# An antibody Fv against a phytoplasma DUF2963 protein

The starting design was an antibody Fv that lay across the strands and adjoining loops of a DUF2963 domain-containing protein from Candidatus Phytoplasma sp. AldY-WA1. Its heavy chain mainly engaged the loops, while its light chain rested mostly on the strands.

Target sequence: MKFKKHTRKHGYKIIEEYNSNNQLIKQTTYYTDDKTIWYITEYNEHGKLIKETTYNFDGTINCIKEFNEDKKIIKKTCYYFNYKTI

Starting design: VH: EVQLQQSGPDLVKPGASVKISCKTSGYTFTNYVMHWVKQSHGKSLEWIGGIYPKKDIVSYNQKFKDKATMTVDKSSSTGYMELRSLTSEDSAVYYCTRSPVNPSSPYRFDYWGQGTLVTVSS VL: DIQMTQTTSSLSASLGDRVTITCSASQGIDYMLNWYQQKPDGTVKLLIYYASKLHSGVPSRFSGSGSGTDYSLTISNLEPEDIATYYCQQYDSIVWTFGGGTKLEIK

Computed backbone of the complex, before any changes:
């Protein structure tokens, strides 16, 4: 069964999501307004980072990074003027 | 003309606090993120954090989360950074600067304040 | 955090020289790199953004290049006003970081 845990690290609001095996699969970290998402990290069943999504100060998406098990970027999509992806 | 005008230098005692101001002109204050940057003598620049005046939200470099507090006054187009519990390691020049808010253009610090020297006496 | 390294902390060159300053990142940063000039009086100015784009009002003798982890700033015809320290800065990670700086002196 999946469950969510609200916590606070270094003053930031954090929502942690766990799978039925009590393993962290997703962490959402907020800016100091506790409403605007700053970044999201997602993990596989082995605790390895597989995805990182960062957000701009206005709440729009900055970059989405996907990783292999060696922590190398296998896909990167960034949103800014004249550029969208690698 | 875009300008960021910082408050003058401060000589302070250990354990005290200092508040640095950054008064802006020549642009819409709420359309940019204000950032603060530390430069210790003979050392590199360190990003402290950014504050978005429109939403009054902050992100800190976690190294500085317990040291620095950034605020803004939208009515005067002025940002502030308070440094607390000062030690000799806080002696540095502190800059304010700005960046774009979103991906309409690449992030960059295109205009900088003149810097504020903080000296913590022993 | 992404560590930015400028291995050359100081260099001297003559007027008219071509000077190249290097910067390397601890991981690929996909052109999300800026170059700043800090004059001896402490004034900081943006030179290059997004690895190679020239900021408005910056002389065309400044150029940027690189990809992945390795980037460089080139000054093609060194002038007296180029006495400064040059910093790279990445914005690809959650925490933005600067290189250690390269101080340029003219003989």
């Amino acid at each position: 069964m999946k469950f969510k845990k609200h916590t606070r690290k270094h003053g930031y609001k954090i929502i942690e999501e766990y799978n039925s095996n009590n393993q962290l699969i997703k962490q959402t970290t907020y800016y100091t307004d506790d409403k605007t998402i700053w970044y999201i990290t997602e993990y596989n069943e082995h605790g390895k980072l597989i995805k990182e999504t960062t957000y701009n100060f206005d709440g729009t998406i900055n970059c989405i990074k996907e990783f292999n098990e060696d922590k190398k970027i296998i896909k990167k999509t960034c949103y800014y003027f004249n550029y969208k992806t690698i | 003309e875009v300008q960021l005008q910082q408050s003058g230098p401060d000589l302070v005692k250990p354990g005290a606090s200092v508040k640095i101001s950054c008064k802006t002109s020549g642009y819409t204050f709420t359309n940019y993120v204000m950032h603060w940057v530390k430069q210790s003598h003979g050392k590199s620049l360190e990003w402290i954090g950014g504050i978005y005046p429109k939403k009054d939200i902050v992100s800190y470099n976690q190294k500085f989360k317990d040291k620095a507090t950034m605020t803004v006054d939208k009515s005067s187009s002025t940002g502030y950074m308070e440094l607390r519990s000062l030690t000799s390691e806080d002696s540095a020049v502190y800059y304010c600067t700005r960046s774009p808010v979103n991906p309409s253009s690449p992030y960059r610090f295109d205009y900088w304040g003149q810097g504020t020297l903080v000296t913590v006496s022993s | 955090d992404i560590q930015m390294t400028q291995t050359t902390s100081s260099l001297s060159a003559s007027l008219g020289d071509r000077v190249t300053i290097t910067c390397s990142a601890s991981q690929g940063i996909d052109y999300m790199l800026n170059w700043y000039q800090q004059k001896p009086d402490g004034t900081v100015k943006l030179l290059i953004y997004y690895a190679s784009k020239l900021h408005s009002g910056v002389p065309s003798r400044f150029s940027g290049s690189g990809s992945g982890t390795d980037y460089s700033l080139t000054i093609s015809n060194l002038e007296p006003e180029d006495i400064a320290t040059y910093y790279c800065q990445q914005y690809d990670s959650i925490v933005w970081t600067f290189g250690g700086g390269t101080k340029l002196e003219i003989k």

Binder residues carry H: for the heavy chain or L: for the light, and are numbered sequentially along each chain. Target residues have no prefix.

H:Val33, H:Tyr52, H:Ile57 and H:Ser59 surrounded the target's Phe57, and CDR-H3 reached from Asn56 and Asp58 to the loop bearing Tyr80. L:Ile94 lay against Trp38 and Tyr39, while L:Asp30 and L:Asp92 faced a basic patch formed by Lys65 and Lys76. All structures and outcomes described here were computed, not measured. Each trial was compared with the best design so far, called the reference.

## CDR-H3 and the light-chain flank

Trial 1 put asparagine in place of H:Pro103, a CDR-H3 residue that rested on Tyr79 and Tyr80 and shared a backbone hydrogen bond with Phe81. The sequence containing this swap was predicted to bind more tightly and became the reference. The asparagine hydrogen-bonded to Asn56, Asn62 and the backbones of Asn62 and Tyr79, while H:His35 and H:Val101 gained contact with Phe57. Its amide probably satisfied polar groups that a proline ring could not.

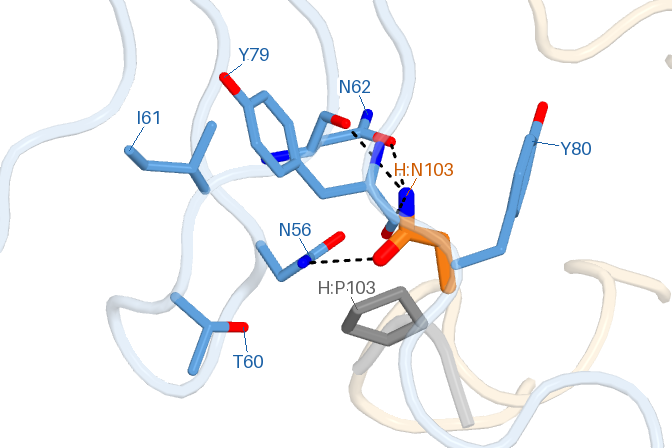
Asparagine (orange) in place of H:Pro103 (gray), with target residues in blue, including Asn56, Asn62, Tyr79 and Tyr80. Throughout, dashed lines are the polar contacts of just the one model drawn; the discussion ignores those that don't recur across predictions.

Trial 2 combined histidine in place of H:Pro106, which had no steady contact, with methionine in place of L:Asp92, the CDR-L3 salt-bridge partner of Lys65 and Lys76. As a result, predicted affinity decreased. The histidine only grazed Tyr80, and the methionine kept the backbone hydrogen bond to Lys65 but offered the lysines no charge. Lost charge pairing was a plausible cause, although neither swap was tested alone.

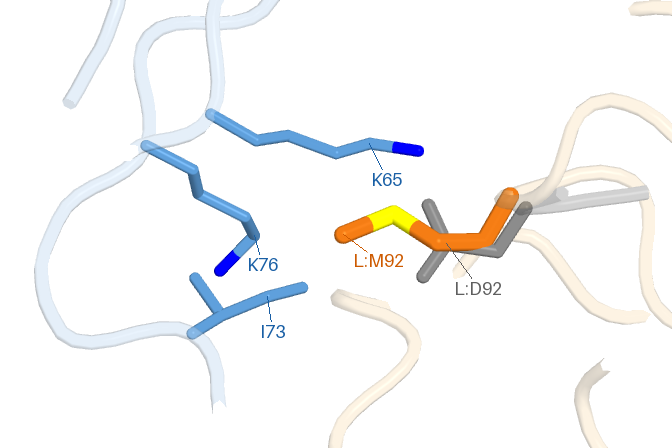
Methionine in place of L:Asp92, with target Lys65, Ile73 and Lys76.

Trial 3 introduced histidine in place of L:Ile29, a CDR-L1 residue that brushed Lys76. For this variant, the prediction was about the same binding, and the reference stood. Histidine likewise only brushed Lys76, suggesting a peripheral position.

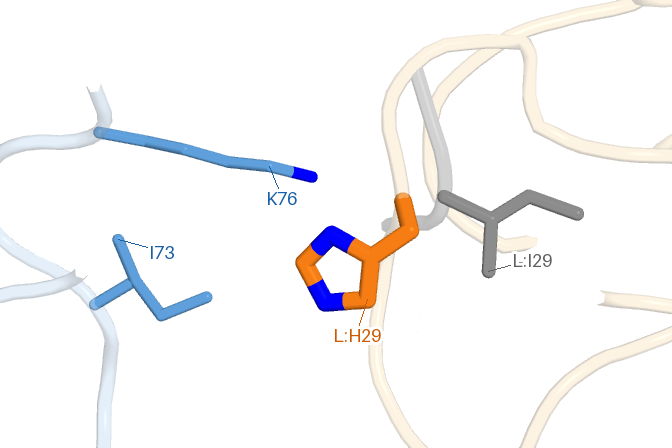
Histidine in place of L:Ile29, with target Ile73 and Lys76.

Trial 4 put lysine in place of H:Asn103, the partner of Asn56 and Asn62, and serine in place of L:Asp92, the partner of Lys65 and Lys76. The sequence containing both was predicted to bind far more loosely. The binder could not be placed reliably, so no contacts explained the result. Removing an amide network and salt bridges together may have been too costly.

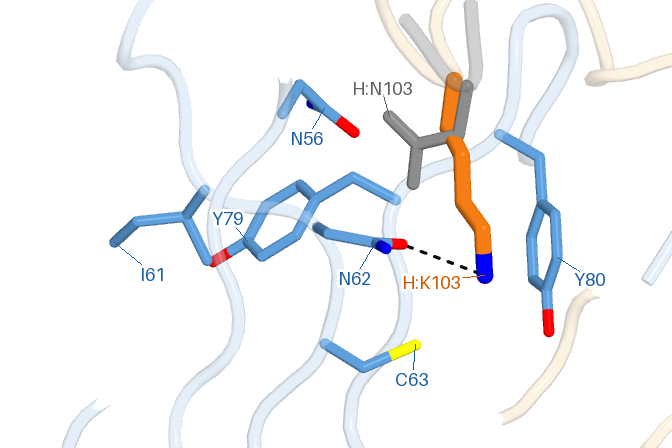
Lysine in place of H:Asn103, with target Asn56, Asn62, Tyr79 and Tyr80.

Trial 5 set aspartate in place of H:Ser105, which touched the target's C-terminal Ile86. With this swap, computed affinity held, and the reference was kept. The aspartate found no lasting partner, so the contact with Ile86 had probably mattered little.

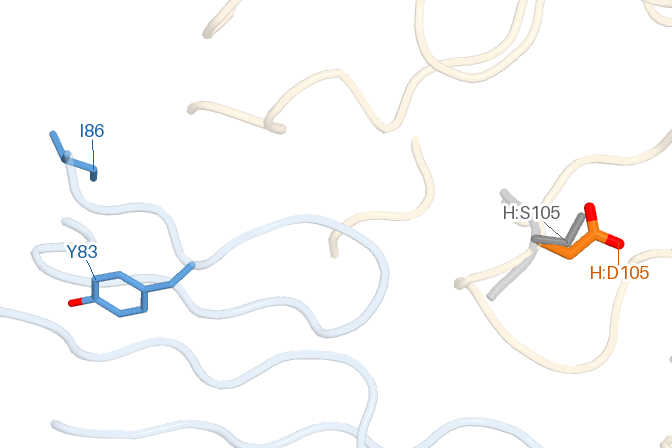
Aspartate in place of H:Ser105, with target Tyr83 and Ile86.

Trial 6 put tryptophan in place of H:Ser104, which skimmed Phe81 and Asn82. This variant was expected to bind about as well and was not adopted. The indole lay against Tyr79 and Tyr83, but H:Asn103 lost its side-chain bond to Asn56 and CDR-H2 lost some packing. Gains and losses may have cancelled.

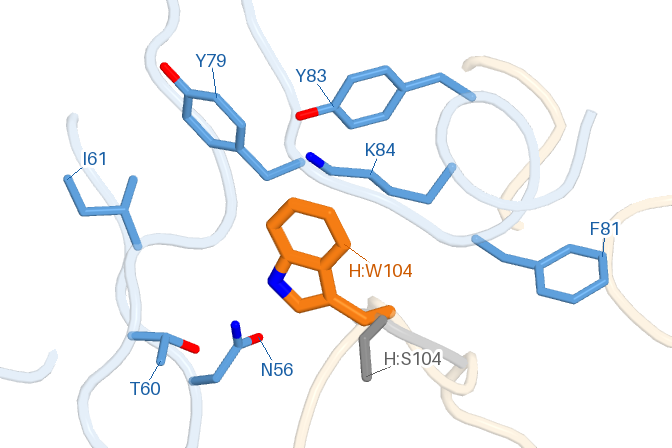
Tryptophan in place of H:Ser104, with target Tyr79, Phe81 and Tyr83.

## The aromatic surfaces around Trp38 and Tyr80

Trial 7 introduced tyrosine in place of H:Ser59, which sat in CDR-H2 against Tyr31 and Trp38. The sequence containing it bound more loosely in the prediction. The ring met Tyr31 and Phe57 but not Trp38, H:His35 left Phe57, and H:Lys55 lost its bond to the Asp58 backbone. The added bulk probably unsettled these neighbours.

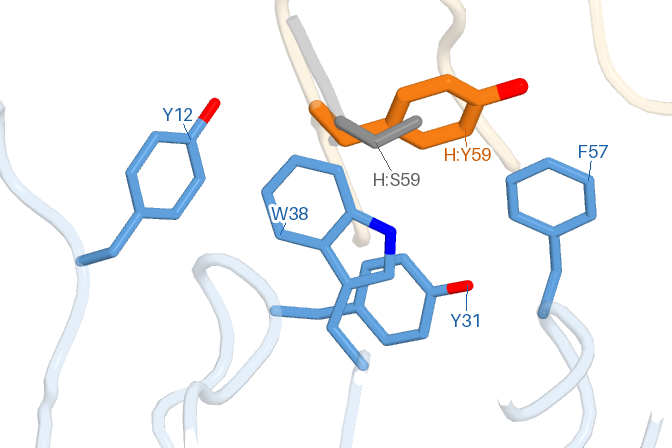
Tyrosine in place of H:Ser59, with target Tyr12, Tyr31, Trp38 and Phe57.

Trial 8 repeated tyrosine in place of H:Ser59 and added histidine in place of H:Tyr107, a CDR-H3 residue hydrogen-bonded to Asn56. As a result, modelled affinity fell. Histidine preserved that bond, and the tyrosine now reached Trp38 too, but H:His35 and H:Val101 lost their hold on Phe57. Since the tyrosine was unfavorable alone, the histidine need not have contributed.

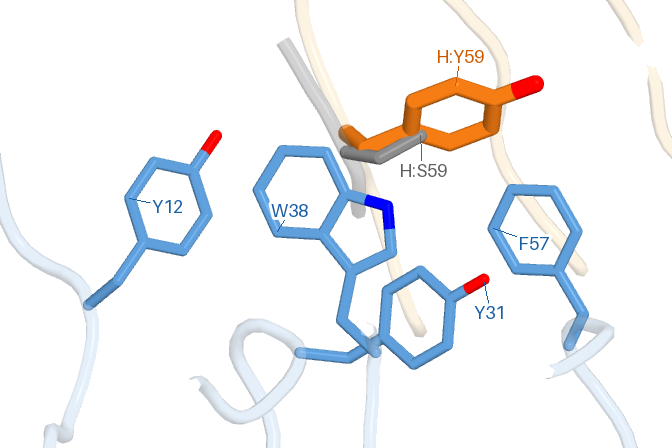
Tyrosine in place of H:Ser59 in the paired variant, with target Tyr31, Trp38 and Phe57.

Trial 9 put alanine in place of H:Val58, whose backbone bonded to Thr32, and leucine in place of L:Ile94, which touched Trp38, Tyr39 and Glu52 from CDR-L3. For this variant the prediction was better binding, and both swaps entered the reference. Alanine added a backbone-to-backbone hydrogen bond with Thr32, while leucine stayed on Trp38 and Tyr39. Shedding a side-chain branch next to the backbone may have eased the fit at either site, but the credit could not be divided.

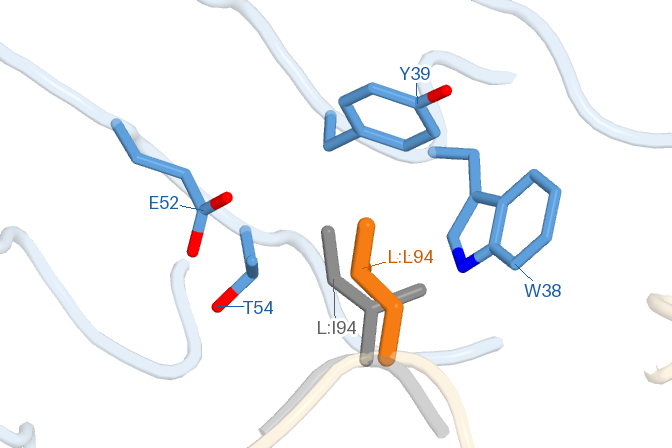
Leucine in place of L:Ile94, with target Trp38, Tyr39, Glu52 and Thr54.

Trial 10 used threonine in place of H:Ala58, beside Thr32, and proline in place of L:Leu94, on Trp38 and Tyr39. The sequence containing the pair was computed to bind much more loosely. Threonine kept the backbone bonds and added a side-chain bond to Thr32, whereas proline no longer reached Tyr39. Poorer aromatic coverage or a constrained CDR-L3 might have been responsible, though the threonine could not be cleared.

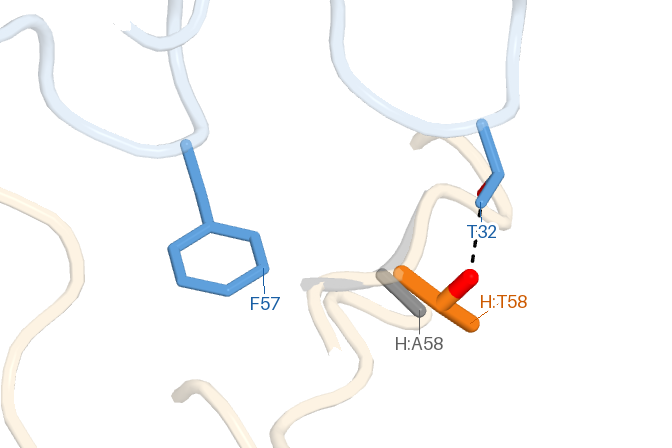
Threonine in place of H:Ala58, with target Thr32 and Phe57.

Trial 11 again had threonine in place of H:Ala58, now with proline in place of H:Asn103, which bonded to Asn56 and Asn62 and touched Tyr80. With these swaps, predicted affinity dropped sharply. Proline lay against Asn56, Tyr79 and Tyr80 without hydrogen bonding, threonine lost the backbone-to-backbone bond with Thr32, and L:Leu94 slipped off Tyr39. The first trial suggested that the missing amide accounted for at least part of the loss.

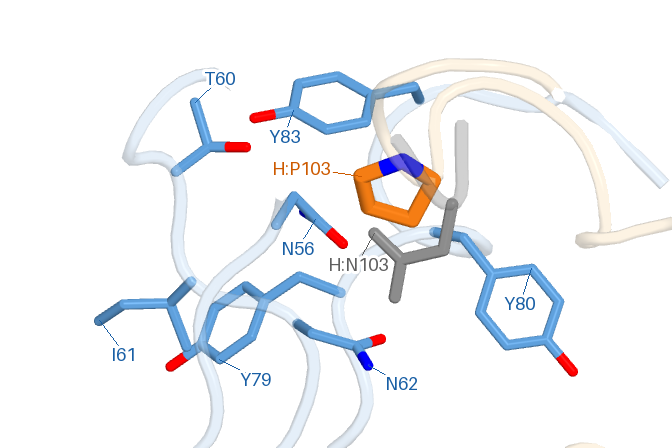
Proline in place of H:Asn103, with target Asn56, Asn62, Tyr79 and Tyr80.

Trial 12 put phenylalanine in place of the same hydrogen-bonding H:Asn103 and restored isoleucine in place of L:Leu94, over Trp38 and Tyr39. This variant was expected to bind worse. Phenylalanine contacted Asn62, Cys63, Tyr79 and Tyr80 and made a backbone bond with Phe81, while isoleucine additionally reached Glu52 and Thr54. Broader packing apparently did not replace the amide's bonds, although either swap could have contributed.

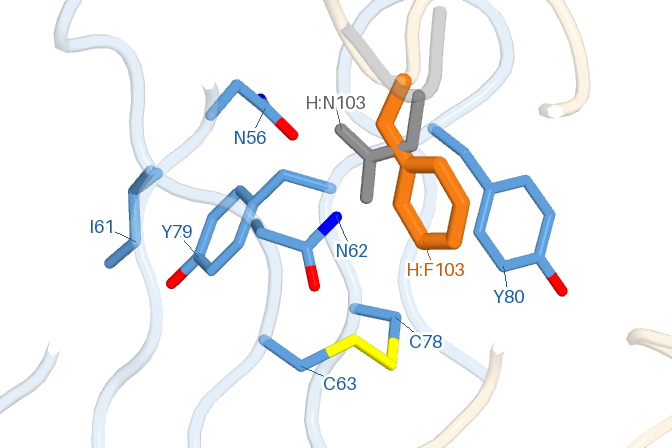
Phenylalanine in place of H:Asn103, with target Asn62, Cys63, Tyr79 and Tyr80.

## The cradle around Phe57

Trial 13 combined alanine in place of H:Ile57, which touched Tyr31, Asp33, Thr36 and Phe57, with asparagine in place of H:Ser59, which touched Tyr31 and Trp38. The sequence containing both was predicted to bind more tightly and became the reference. Alanine kept only Tyr31 and Asp33, while asparagine added Phe57 to the serine's contacts. H:His35 returned to Phe57 and H:Lys55 to Asp58, though H:Asn103 lost part of its network. Redistributing bulk probably seated CDR-H2 better, an effect attributable only to the pair.

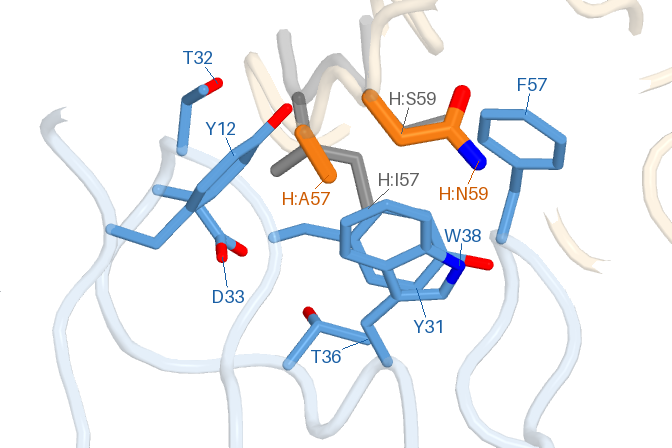
Alanine in place of H:Ile57 and asparagine in place of H:Ser59, with target Tyr31, Asp33, Trp38 and Phe57.

Trial 14 put leucine in place of H:Tyr107, which bonded to Asn56 and leaned on it and Phe57. After this swap, modelled affinity held, and the reference stayed. Leucine made no steady contact, but H:Asn103 recovered bonds to Asn56 and the Asn62 backbone, perhaps in compensation.

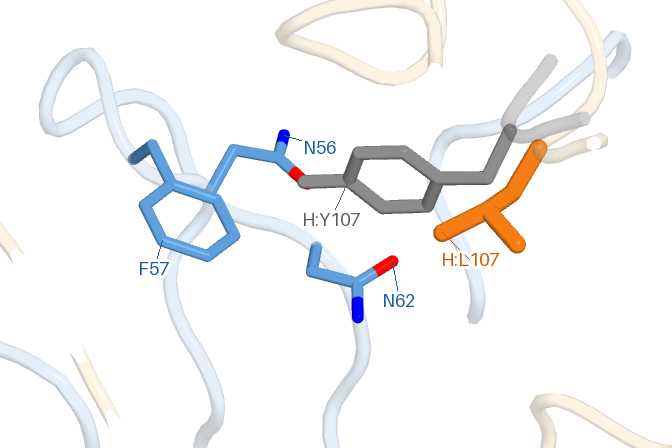
Leucine in place of H:Tyr107, with target Asn56, Phe57 and Asn62.

Trial 15 paired threonine in place of H:Ala58, the backbone partner of Thr32, with aspartate in place of H:Asn59, among Tyr31, Trp38 and Phe57. Here the prediction was far worse binding. The threonine's backbone bonds moved to Asp33, and aspartate left Trp38 and bonded to Thr32. A charge among aromatic rings may have driven this shift in register. However, every variant with H:Thr58 fared far worse, and that swap was never isolated.

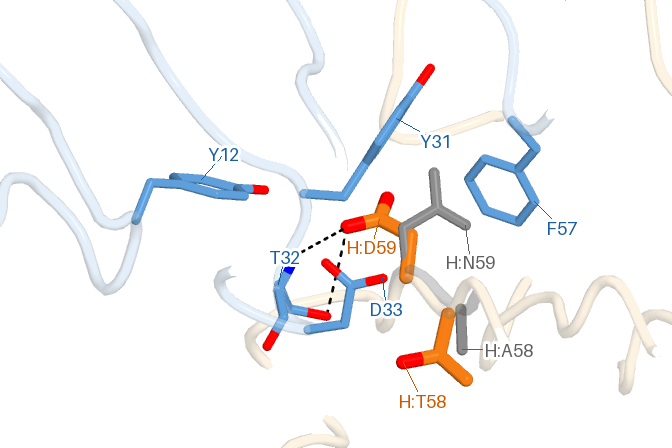
Aspartate in place of H:Asn59 and threonine in place of H:Ala58, with the old binder laid onto the new pose beside target Tyr31, Thr32, Asp33 and Phe57.

Trial 16 introduced methionine in place of H:Tyr52, which lay against Phe57 and Asp58 from CDR-H2. The sequence containing it was computed to bind more loosely. Methionine touched the same residues, so its own contacts did not explain the loss, though H:Tyr107 left Phe57 and the light chain left Phe81. A rigid ring may have supported the site better than a flexible chain.

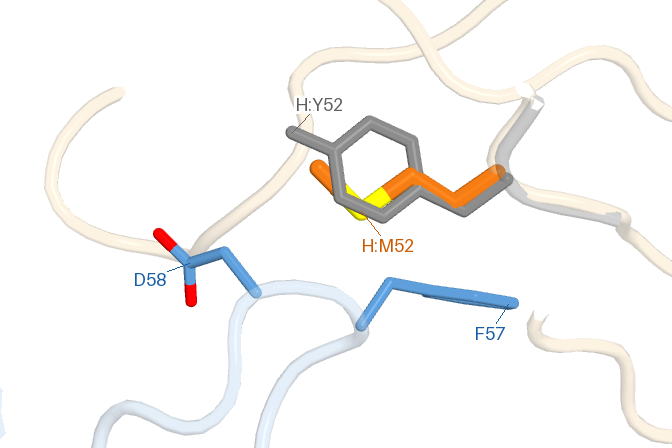
Methionine in place of H:Tyr52, with target Phe57 and Asp58.

Trial 17 put phenylalanine in place of H:Gly50, which scarcely met Phe57, and asparagine in place of H:Lys55, which bonded to the Asp58 backbone. As a result of these CDR-H2 swaps, expected affinity fell steeply. The new ring contacted Tyr31 and Phe57, H:Asn59 lost Phe57, and H:Asn55 merely grazed Asp33 and Thr36. Crowding of the cradle and loss of the Asp58 bond were both plausible causes.

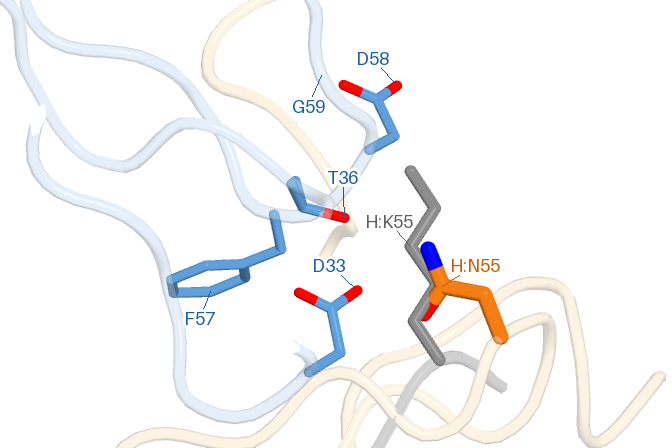
Asparagine in place of H:Lys55, with target Asp33, Thr36, Phe57 and Asp58.

Trial 18 combined methionine in place of H:Tyr52, on Phe57 and Asp58, with leucine in place of H:Asn59, on Tyr31, Trp38 and Phe57. This variant was predicted to bind worse. Methionine kept only Phe57, leucine exchanged Phe57 for Tyr12, and H:Lys55 lost its bond to Asp58. The cradle had probably loosened, but methionine was unfavorable alone, leaving leucine's share uncertain.

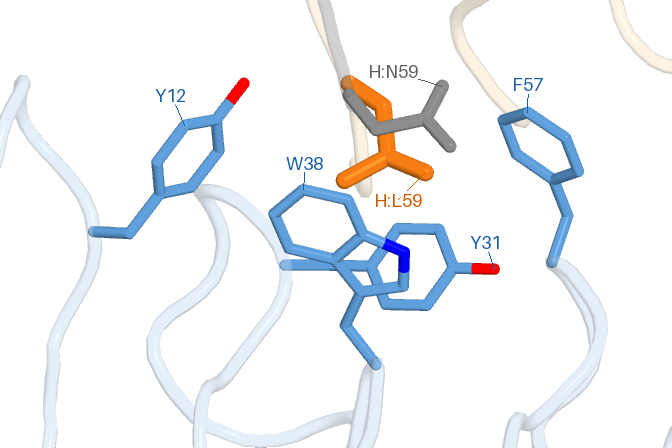
Leucine in place of H:Asn59, with target Tyr12, Tyr31, Trp38 and Phe57.

## The interface as a whole

The best design was the one from trial 13: VH: EVQLQQSGPDLVKPGASVKISCKTSGYTFTNYVMHWVKQSHGKSLEWIGGIYPKKDAANYNQKFKDKATMTVDKSSSTGYMELRSLTSEDSAVYYCTRSPVNNSSPYRFDYWGQGTLVTVSS VL: DIQMTQTTSSLSASLGDRVTITCSASQGIDYMLNWYQQKPDGTVKLLIYYASKLHSGVPSRFSGSGSGTDYSLTISNLEPEDIATYYCQQYDSLVWTFGGGTKLEIK

It carried alanine in place of both H:Ile57 and H:Val58, asparagine in place of both H:Ser59 and H:Pro103, and leucine in place of L:Ile94. Its interface was modelled with confidence, and it was predicted to bind far better than the starting design.

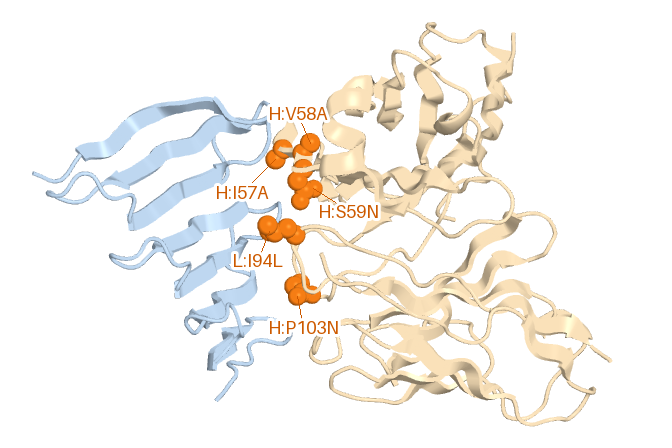
The final complex, with the target pale blue, the binder pale orange and the side chains that differ from the start as orange spheres.

The predictions favored a binder that enclosed the target's Phe57 without crowding it. That meant an aromatic wall at H:Tyr52, small side chains at H:Gly50 and H:Ala57, and a compact neutral one at H:Asn59, with H:Ala58 paired to the Thr32 backbone and H:Lys55 reaching Asp58. They also favored an amide at H:Asn103 facing Asn56 and Asn62, an aliphatic L:Leu94 covering Trp38 and Tyr39, and an acidic L:Asp92 beside the target's lysines. Of these preferences, only those for H:Asn103 and H:Tyr52 were shown by single swaps.

Tyrosine in place of H:Ser59 and methionine in place of H:Tyr52 were each disfavored alone. Paired swaps warned, less certainly, against threonine at H:58, aspartate at H:59, a large ring at H:50, proline at L:94, and removing the H:103 amide or the L:92 charge. The single swaps at L:29, H:104, H:105 and H:107 left predicted binding about the same.